# Binder design against camel F-box only protein 39-like

The target is F-box only protein 39-like from Camelus, possibly a single domain of it.

Target sequence: MEQSSQSQHLCPHLSSPLALFQKLTFEFNNNHESLDEELHLLILSCRKLFYFKIWAFLDVKFVERILKSQEEGQCALRTLKVRIYTNRCETNEEDRTLREIYRKYRKLIDSELNYFVIAYPMM

Starting minibinder sequence: SSKDEVVVELIELKLGGGTKIFIKIKYPKSDKDDKDDDDEDKPELQELTVRVDNPKASSKVVLKVIMDLLKNL

The two are predicted to dock like this:
């Protein structure tokens, strides 16, 4: 009670409007610079987030990090769409790793997510 | 919610080196309260789209600038 109105005038913190966003779409040409940790923290900061889509240069393990967080209850995505740009001429190793990640989290993915994750050979 | 009532904010930030950040924030104006749906706790659907052009600045710095901007909206 006392908090809602007087609590310093505010709601906690929502000092970060990030907590209100429900859908995020990003496109970065970050080349070889890793954004994996920062993006993961951003996803966890958006407590109402249910839709995340990104095209960027990312390690395929970024996907596993998100799935693990969801398995642990730290986020509750319903849509995850990731297009990973790689600097290699082919994506065989990335594709194999992505299939292994899918198998590891298959129950979660099939029951909770509209899931689209693919690697592209770029530059 | 592209039907008719979407409030859109467009923000462009210019960083050194020619890097530009375009941020689009969409607030679907579906007004569940105006209708009949009582959603005292249903959050407004807010979408954020970010595109970064000419990323000569560090992408981590760019992301931090975006996050700082969004925290102060």
């Amino acid at each position: 009670m006392e908090q809602s109105s007087q609590s310093q005038h505010l709601c906690p913190h929502l000092s970060s409007p990030l907590a209100l966003f429900q859908k995020l779409t990003f496109e970065f040409n970050n080349n070889h610079e890793s954004l994996d940790e920062e993006l993961h923290l951003l996803i966890l900061s958006c407590r109402k987030l249910f839709y995340f889509k990104i095209w960027a240069f990312l390690d395929v393990k970024f996907v596993e990090r998100i799935l693990k967080s969801q398995e642990e209850g730290q986020c509750a995505l319903r849509t995850l769409k990731v297009r990973i740009y790689t600097n290699r001429c082919e994506t065989n190793e990335e594709d194999r790793t992505l299939r292994e990640i899918y198998r590891k989290y298959r129950k979660l993915i099939d029951s909770e997510l509209n899931y689209f994750v693919i690697a592209y050979p770029m530059m | 919610s592209s039907k008719d009532e979407v409030v859109v904010e467009l923000i462009e930030l210019k960083l050194g080196g020619g890097t530009k950040i375009f941020i689009k924030i969409k607030y679907p104006k579906s007004d569940k309260d105006d209708k009949d749906d009582d959603d005292e706790d249903k959050p407004e659907l807010q979408e954020l789209t970010v595109r970064v052009d000419n990323p000569k600045a560090s992408s981590k710095v760019v992301l931090k600038v975006i996050m700082d901007l969004l925290k102060n909206l």

All structures here are computed, so every effect on binding is a prediction, not a measurement.

## Round 1: L63W

The binder's helical Leu63 rests against target Glu38 and Leu39. Say we introduce L63W: gain, loss, or no real change in binding?

Prediction: A large gain. Trp63 keeps those partners and also reaches target Phe26, Phe28, Leu35 and Leu42. Its broad ring probably fills a mostly hydrophobic pocket between the target's strand and helix that leucine cannot span. This design becomes the current lead.

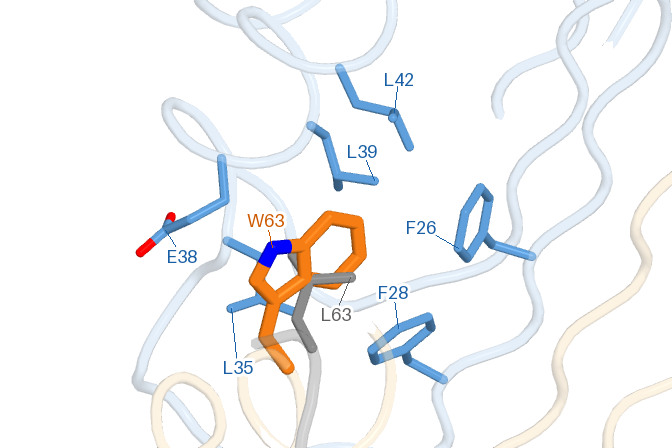
L63W beside target Phe26, Phe28, Leu35, Glu38, Leu39 and Leu42, with the old side chain gray, the new one orange and the target's residues blue. The close-ups each come from a single predicted structure, whose polar contacts are dashed; only those that persist from model to model count as bonds in the text.

## Round 2: E47H, R51H, P55Y

On the binder's edge strand, which pairs with the target, Glu47 forms a salt bridge with target Lys23 and Arg51 touches target Glu27. Loop residue Pro55 meets target Asn29 and Asn30. Do E47H, R51H and P55Y hurt binding?

Prediction: No, they are essentially neutral, and the current lead stays. His47 trades the salt bridge for a hydrogen bond to target Thr25, His51 still meets Glu27, and Tyr55 lies against Phe28 and Asn30. Small gains and losses may cancel.

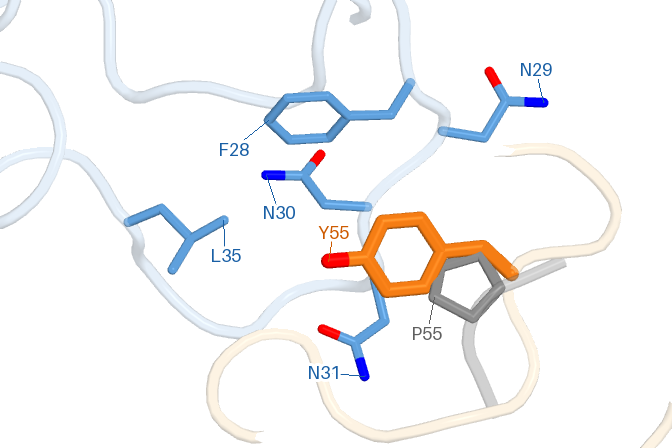
P55Y near target Phe28, Asn29 and Asn30.

## Round 3: E47D

E47D shortens the binder side chain that forms the salt bridge with target Lys23. Does binding go down?

Prediction: No, it stays level. Asp47 touches Lys23 without the salt bridge, suggesting that this charge pair contributes little. The edit is not kept.

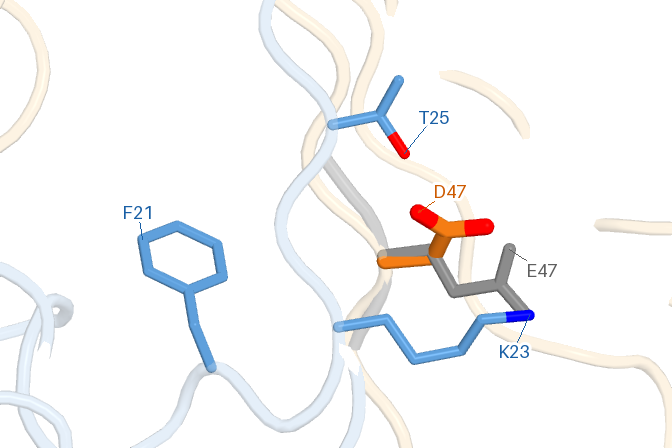
E47D near target Phe21, Lys23 and Thr25.

## Round 4: P55N, K60H, W63T

Binder Pro55 adjoins target Asn29 and Asn30, helical Lys60 forms a salt bridge with target Glu38, and Trp63 occupies the pocket. Does the variant with P55N, K60H and W63T bind more strongly?

Prediction: No, it appears far weaker and is dropped. It has no reliable modelled placement, so new contacts cannot be read. Losing the large ring is a plausible cause, but the edits cannot be separated.

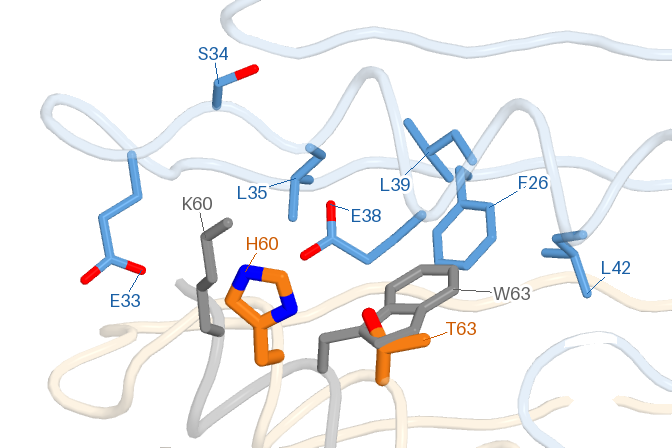
W63T and K60H near target Phe26, Leu35, Glu38, Leu39 and Leu42.

## Round 5: S58T

Ser58, in the loop before the binder's helix, hydrogen-bonds to target Glu33. Is the S58T variant a stronger or weaker binder than the current lead?

Prediction: Neither, it is about on par. Thr58 only grazes Glu33, so the original hydrogen bond seems dispensable. Serine stays.

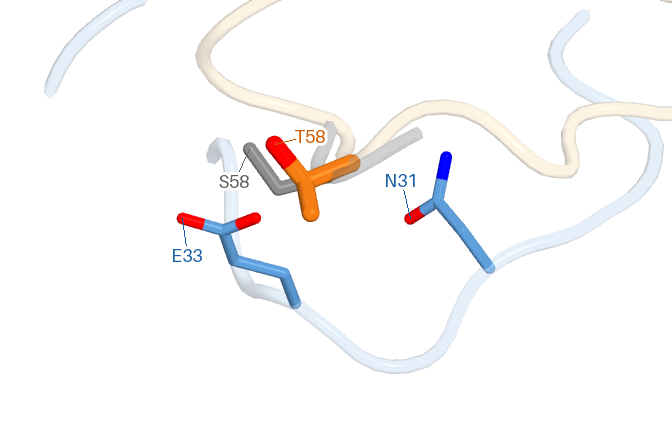
S58T near target Asn31 and Glu33.

## Round 6: P43G, E47Y, W63Y

Binder loop residue Pro43 makes no lasting contact with the target, Glu47 pairs with target Lys23, and Trp63 spans the pocket. Say we introduce P43G, E47Y and W63Y: gain, loss, or no real change?

Prediction: A loss, so the current lead stands. Gly43 brushes target Leu20, and Tyr47 touches Lys23 with no salt bridge. Tyr63 hydrogen-bonds to the backbone of target Glu38 but gives up Phe26, Leu39 and Leu42. Poorer pocket filling may be responsible, though the other edits could contribute.

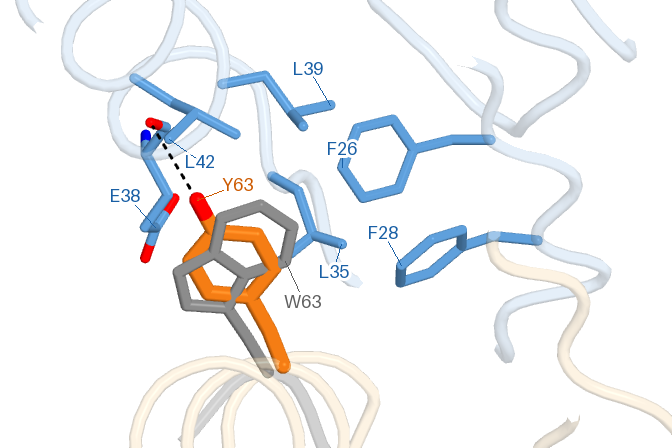
W63Y among target Phe26, Phe28, Leu35, Glu38, Leu39 and Leu42.

## Round 7: P55L, K60L, M67V

Binder Pro55 sits by target Asn29 and Asn30, Lys60 pairs with target Glu38, and helical Met67 skims target Leu18. Do P55L, K60L and M67V hurt binding?

Prediction: Yes, binding suffers, and they are discarded. Leu55 keeps proline's neighbours, Leu60 touches target Leu35 and Glu38 but cannot form a salt bridge, and Val67 falls short of the target. The lost charge pair and shorter reach may outweigh new polar contacts elsewhere.

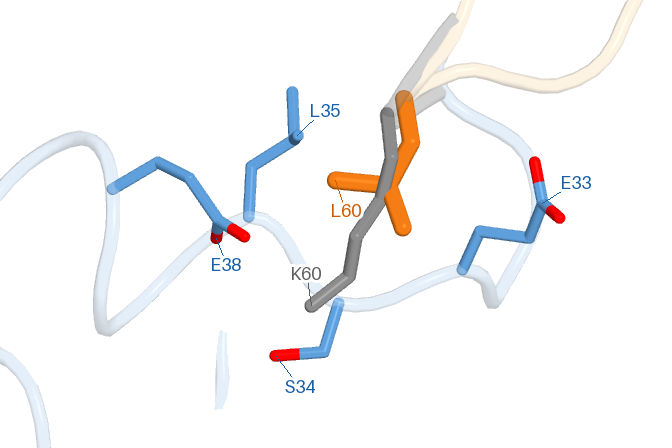
K60L near target Glu33, Leu35 and Glu38.

## Round 8: L48F, V50F, R51A

Along the binder's edge strand, Leu48 contacts target Phe21 and Leu24, Val50 contacts Phe26, and Arg51 contacts Glu27. The first two also form backbone hydrogen bonds with the target. After L48F, V50F and R51A, does binding go down?

Prediction: Yes, sharply, and the current lead stays. The binder settles in a different position. Its Phe48 loses Phe21 and Leu24, its Phe50 still meets Phe26, and Ala51 scarcely reaches Glu27. Backbone bonds to target Lys23, Thr25 and Glu27 are partly lost. The rings may be too bulky for close strand pairing, though no edit is tested alone.

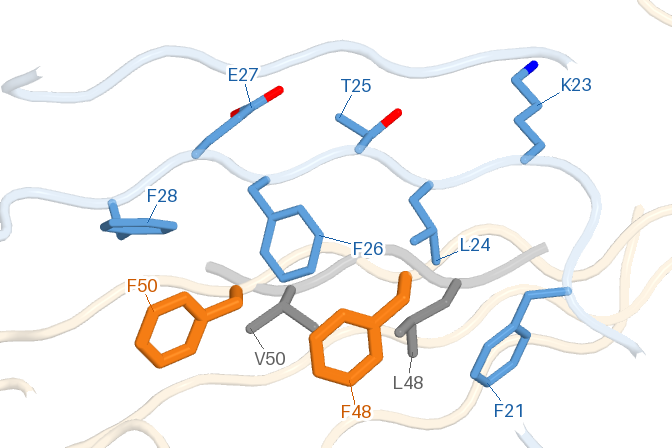
L48F and V50F along target Phe21, Leu24, Thr25, Phe26 and Glu27.

## Round 9: V52L

Val52, on the same binder strand, touches target Phe28 and bonds to the backbone of Glu27. Does the V52L variant bind more strongly?

Prediction: No, it appears comparable. Leu52 preserves both interactions, so either aliphatic side chain seems adequate. Valine stays.

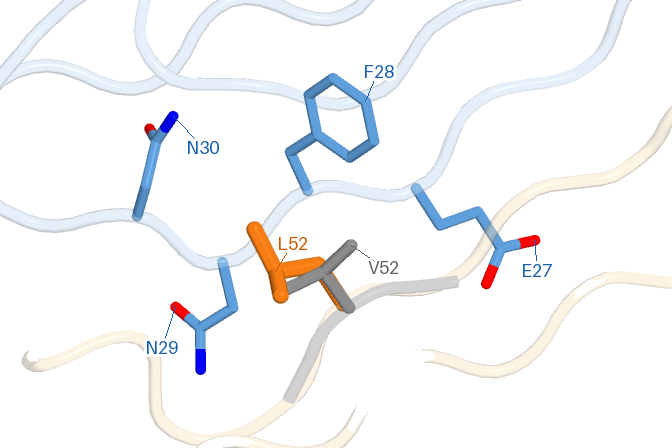
V52L near target Glu27, Phe28 and Asn29, with the old binder laid onto the new pose.

## Round 10: L48V

Binder Leu48 lies against target Phe21 and Leu24, with backbone bonds to Lys23 and Thr25. Is the L48V variant stronger or weaker than the current lead?

Prediction: Stronger, and it becomes the current lead. Val48 retains all those interactions while the binder's helix adjusts: Met67 meets target Leu42, Leu70 moves from Leu18 to Phe21, and Lys71 reaches Leu18. Valine is compact and favors strands, which may steady the pairing and let the helix fit better.

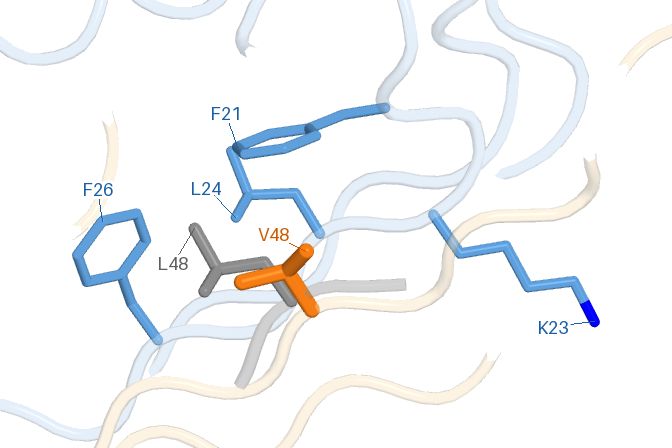
L48V near target Phe21, Lys23, Leu24 and Phe26.

## Round 11: L45V, Q46Y, L70F

In the binder loop before the edge strand, Leu45 touches target Gln22 and Phe50, and Gln46 forms backbone bonds with Gln22 and Lys23. Helical Leu70 touches target Phe21. Say we introduce L45V, Q46Y and L70F: gain, loss, or no real change?

Prediction: A gain, and all three enter the current lead. Val45 adds contact with target Lys23. Tyr46 keeps the backbone bonds and lies over Leu20, Phe21 and Gln22, while Phe70 spans Leu18 and Phe21 as binder Lys71 loses Leu18. The rings probably cover this hydrophobic patch more fully, but the credit belongs to the set.

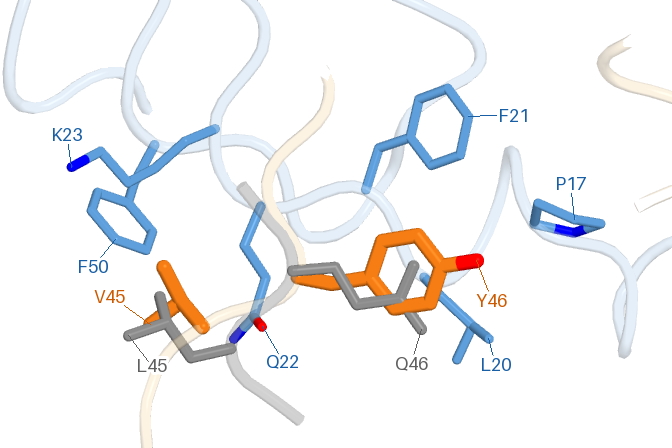
Q46Y and L45V near target Leu20, Phe21, Gln22, Lys23 and Phe50.

## Round 12: K32E, E44P, K71L

Binder loop residues Lys32 and Glu44 and helical Lys71 have no persistent partners on the target. Do K32E, E44P and K71L hurt binding?

Prediction: No, they are essentially neutral and are not kept. Glu32 and Pro44 remain unengaged. Leu71 reaches target Leu18, perhaps adding little because binder Phe70 already covers it.

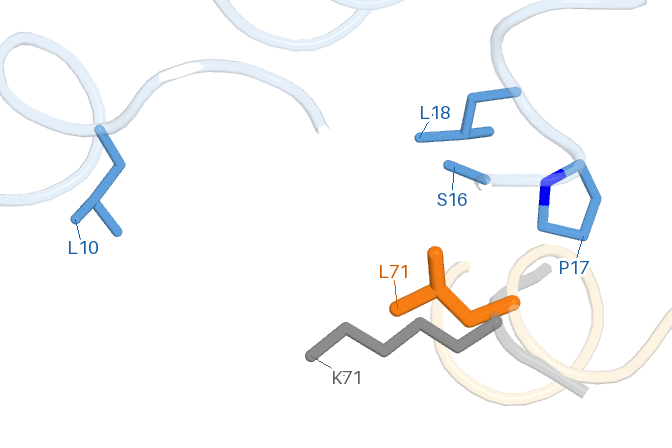
K71L near target Ser16, Pro17 and Leu18.

## Round 13: W63N

Binder Trp63 contacts target Phe26, Phe28, Leu35, Glu38, Leu39 and Leu42. After W63N, does binding go down?

Prediction: Yes, by a large margin, so tryptophan stays. Asn63 retains only Leu35 and Glu38, and binder Val52 and Asn54 lose their backbone bonds to target Asn29. A small polar side chain probably leaves the pocket underfilled and loosens the neighbouring strand pairing.

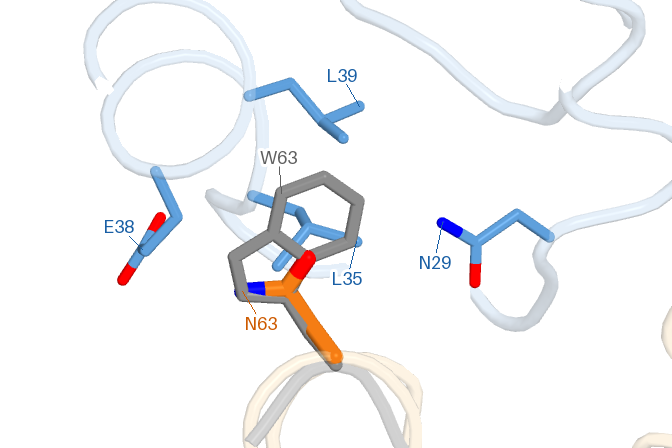
W63N near target Asn29, Leu35, Glu38 and Leu39, with the old binder laid onto the new pose.

## Round 14: E47T

In the current lead, binder Glu47 touches target Lys23 without a salt bridge. Does the E47T variant bind more strongly?

Prediction: No, it appears comparable and is set aside. Thr47 also touches Lys23, suggesting that this position needs no negative charge.

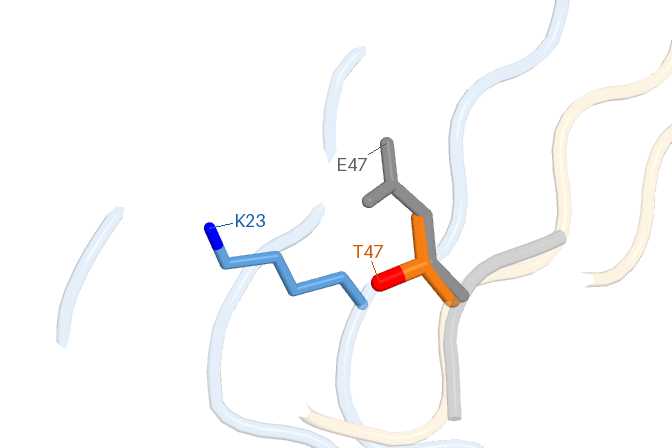
E47T beside target Lys23.

## Round 15: E44P

Binder loop residue Glu44 has no regular contact with the target. Is the variant with E44P alone stronger or weaker than the current lead?

Prediction: Neither, it is about on par. Pro44 makes no lasting contact either, and any stiffening of the loop brings no apparent benefit. Glutamate stays.

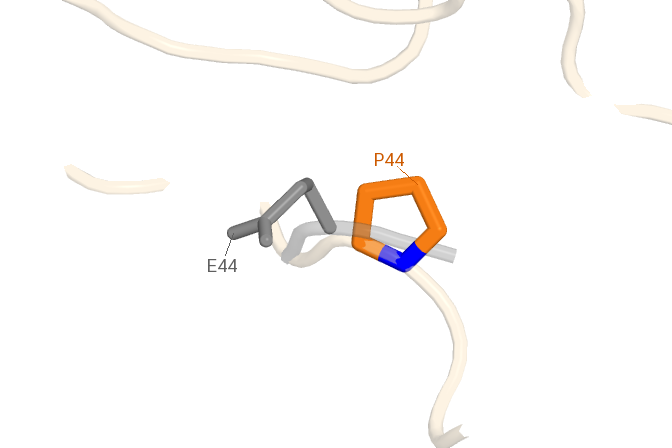
E44P, with no target residue close enough to draw.

## Round 16: D36K

Asp36 sits in a binder loop away from the target. Say we reverse its charge with D36K: gain, loss, or no real change?

Prediction: No real change, and the edit is not kept. Lys36 also stays clear of the target. Contacts around target Phe28 and Asn29 rearrange, which this distant edit does not readily explain.

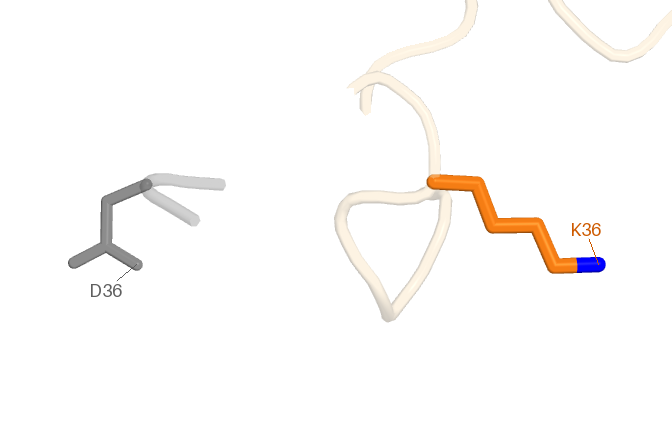
D36K, with the old binder laid onto the new pose and no target residue close enough to draw.

## Round 17: E47D, K60H, I66F

Binder Glu47 touches target Lys23, Lys60 forms its salt bridge with target Glu38, and helical Ile66 rests on target Phe28. Do E47D, K60H and I66F hurt binding?

Prediction: Yes, binding suffers greatly, and the current lead stands. Asp47 still touches Lys23, but His60 leaves Glu38 for Leu35, and Phe66 meets Phe26 and Leu42 instead of Phe28. The binder moves, losing contact with target Phe50 and a backbone bond to Asn29. Since E47D alone is neutral in round 3, the lost salt bridge or crowding by Phe66 is the likelier cause.

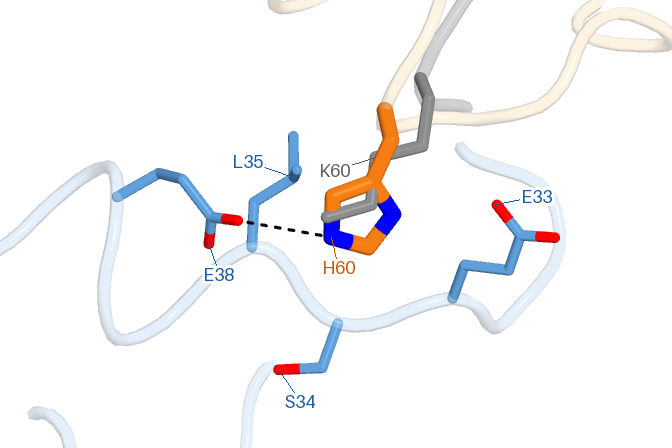
K60H near target Glu33, Leu35 and Glu38.

## The final design

The best design comes from round 11 and carries L45V, Q46Y, L48V, L63W and L70F. It is predicted to bind far better than the start, with a confidently modelled interface.

Final sequence: SSKDEVVVELIELKLGGGTKIFIKIKYPKSDKDDKDDDDEDKPEVYEVTVRVDNPKASSKVVWKVIMDLFKNL

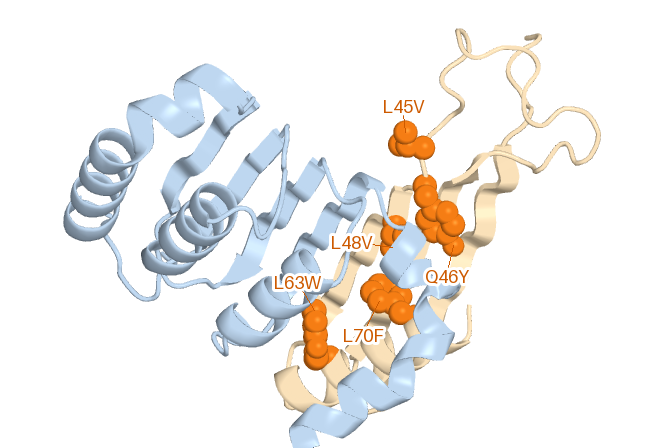
The final complex, with the target pale blue, the binder pale orange and the side chains that differ from the start as orange spheres.

## What this target wants from a binder

The predictions favor tryptophan at binder position 63, filling the pocket lined by target Phe26, Phe28, Leu35, Leu39 and Leu42. They also favor an edge strand whose backbone pairs with target Lys23, Thr25, Glu27 and Asn29, with valine at binder position 48 and modest aliphatic side chains at 50 and 52. Binder Val45, Tyr46 and Phe70 are favored as a set, around the target's Leu18 to Lys23 stretch.

Binder Lys60, opposite target Glu38, appears worth keeping, as do Ile66 and Met67, although each is replaced only in combinations. Binder positions 36, 44, 47 and 58 tolerate the single edits tried without a predicted gain. The predictions argue against smaller or more polar residues at 63 and, less certainly, against bulky rings at 48, 50 and 66.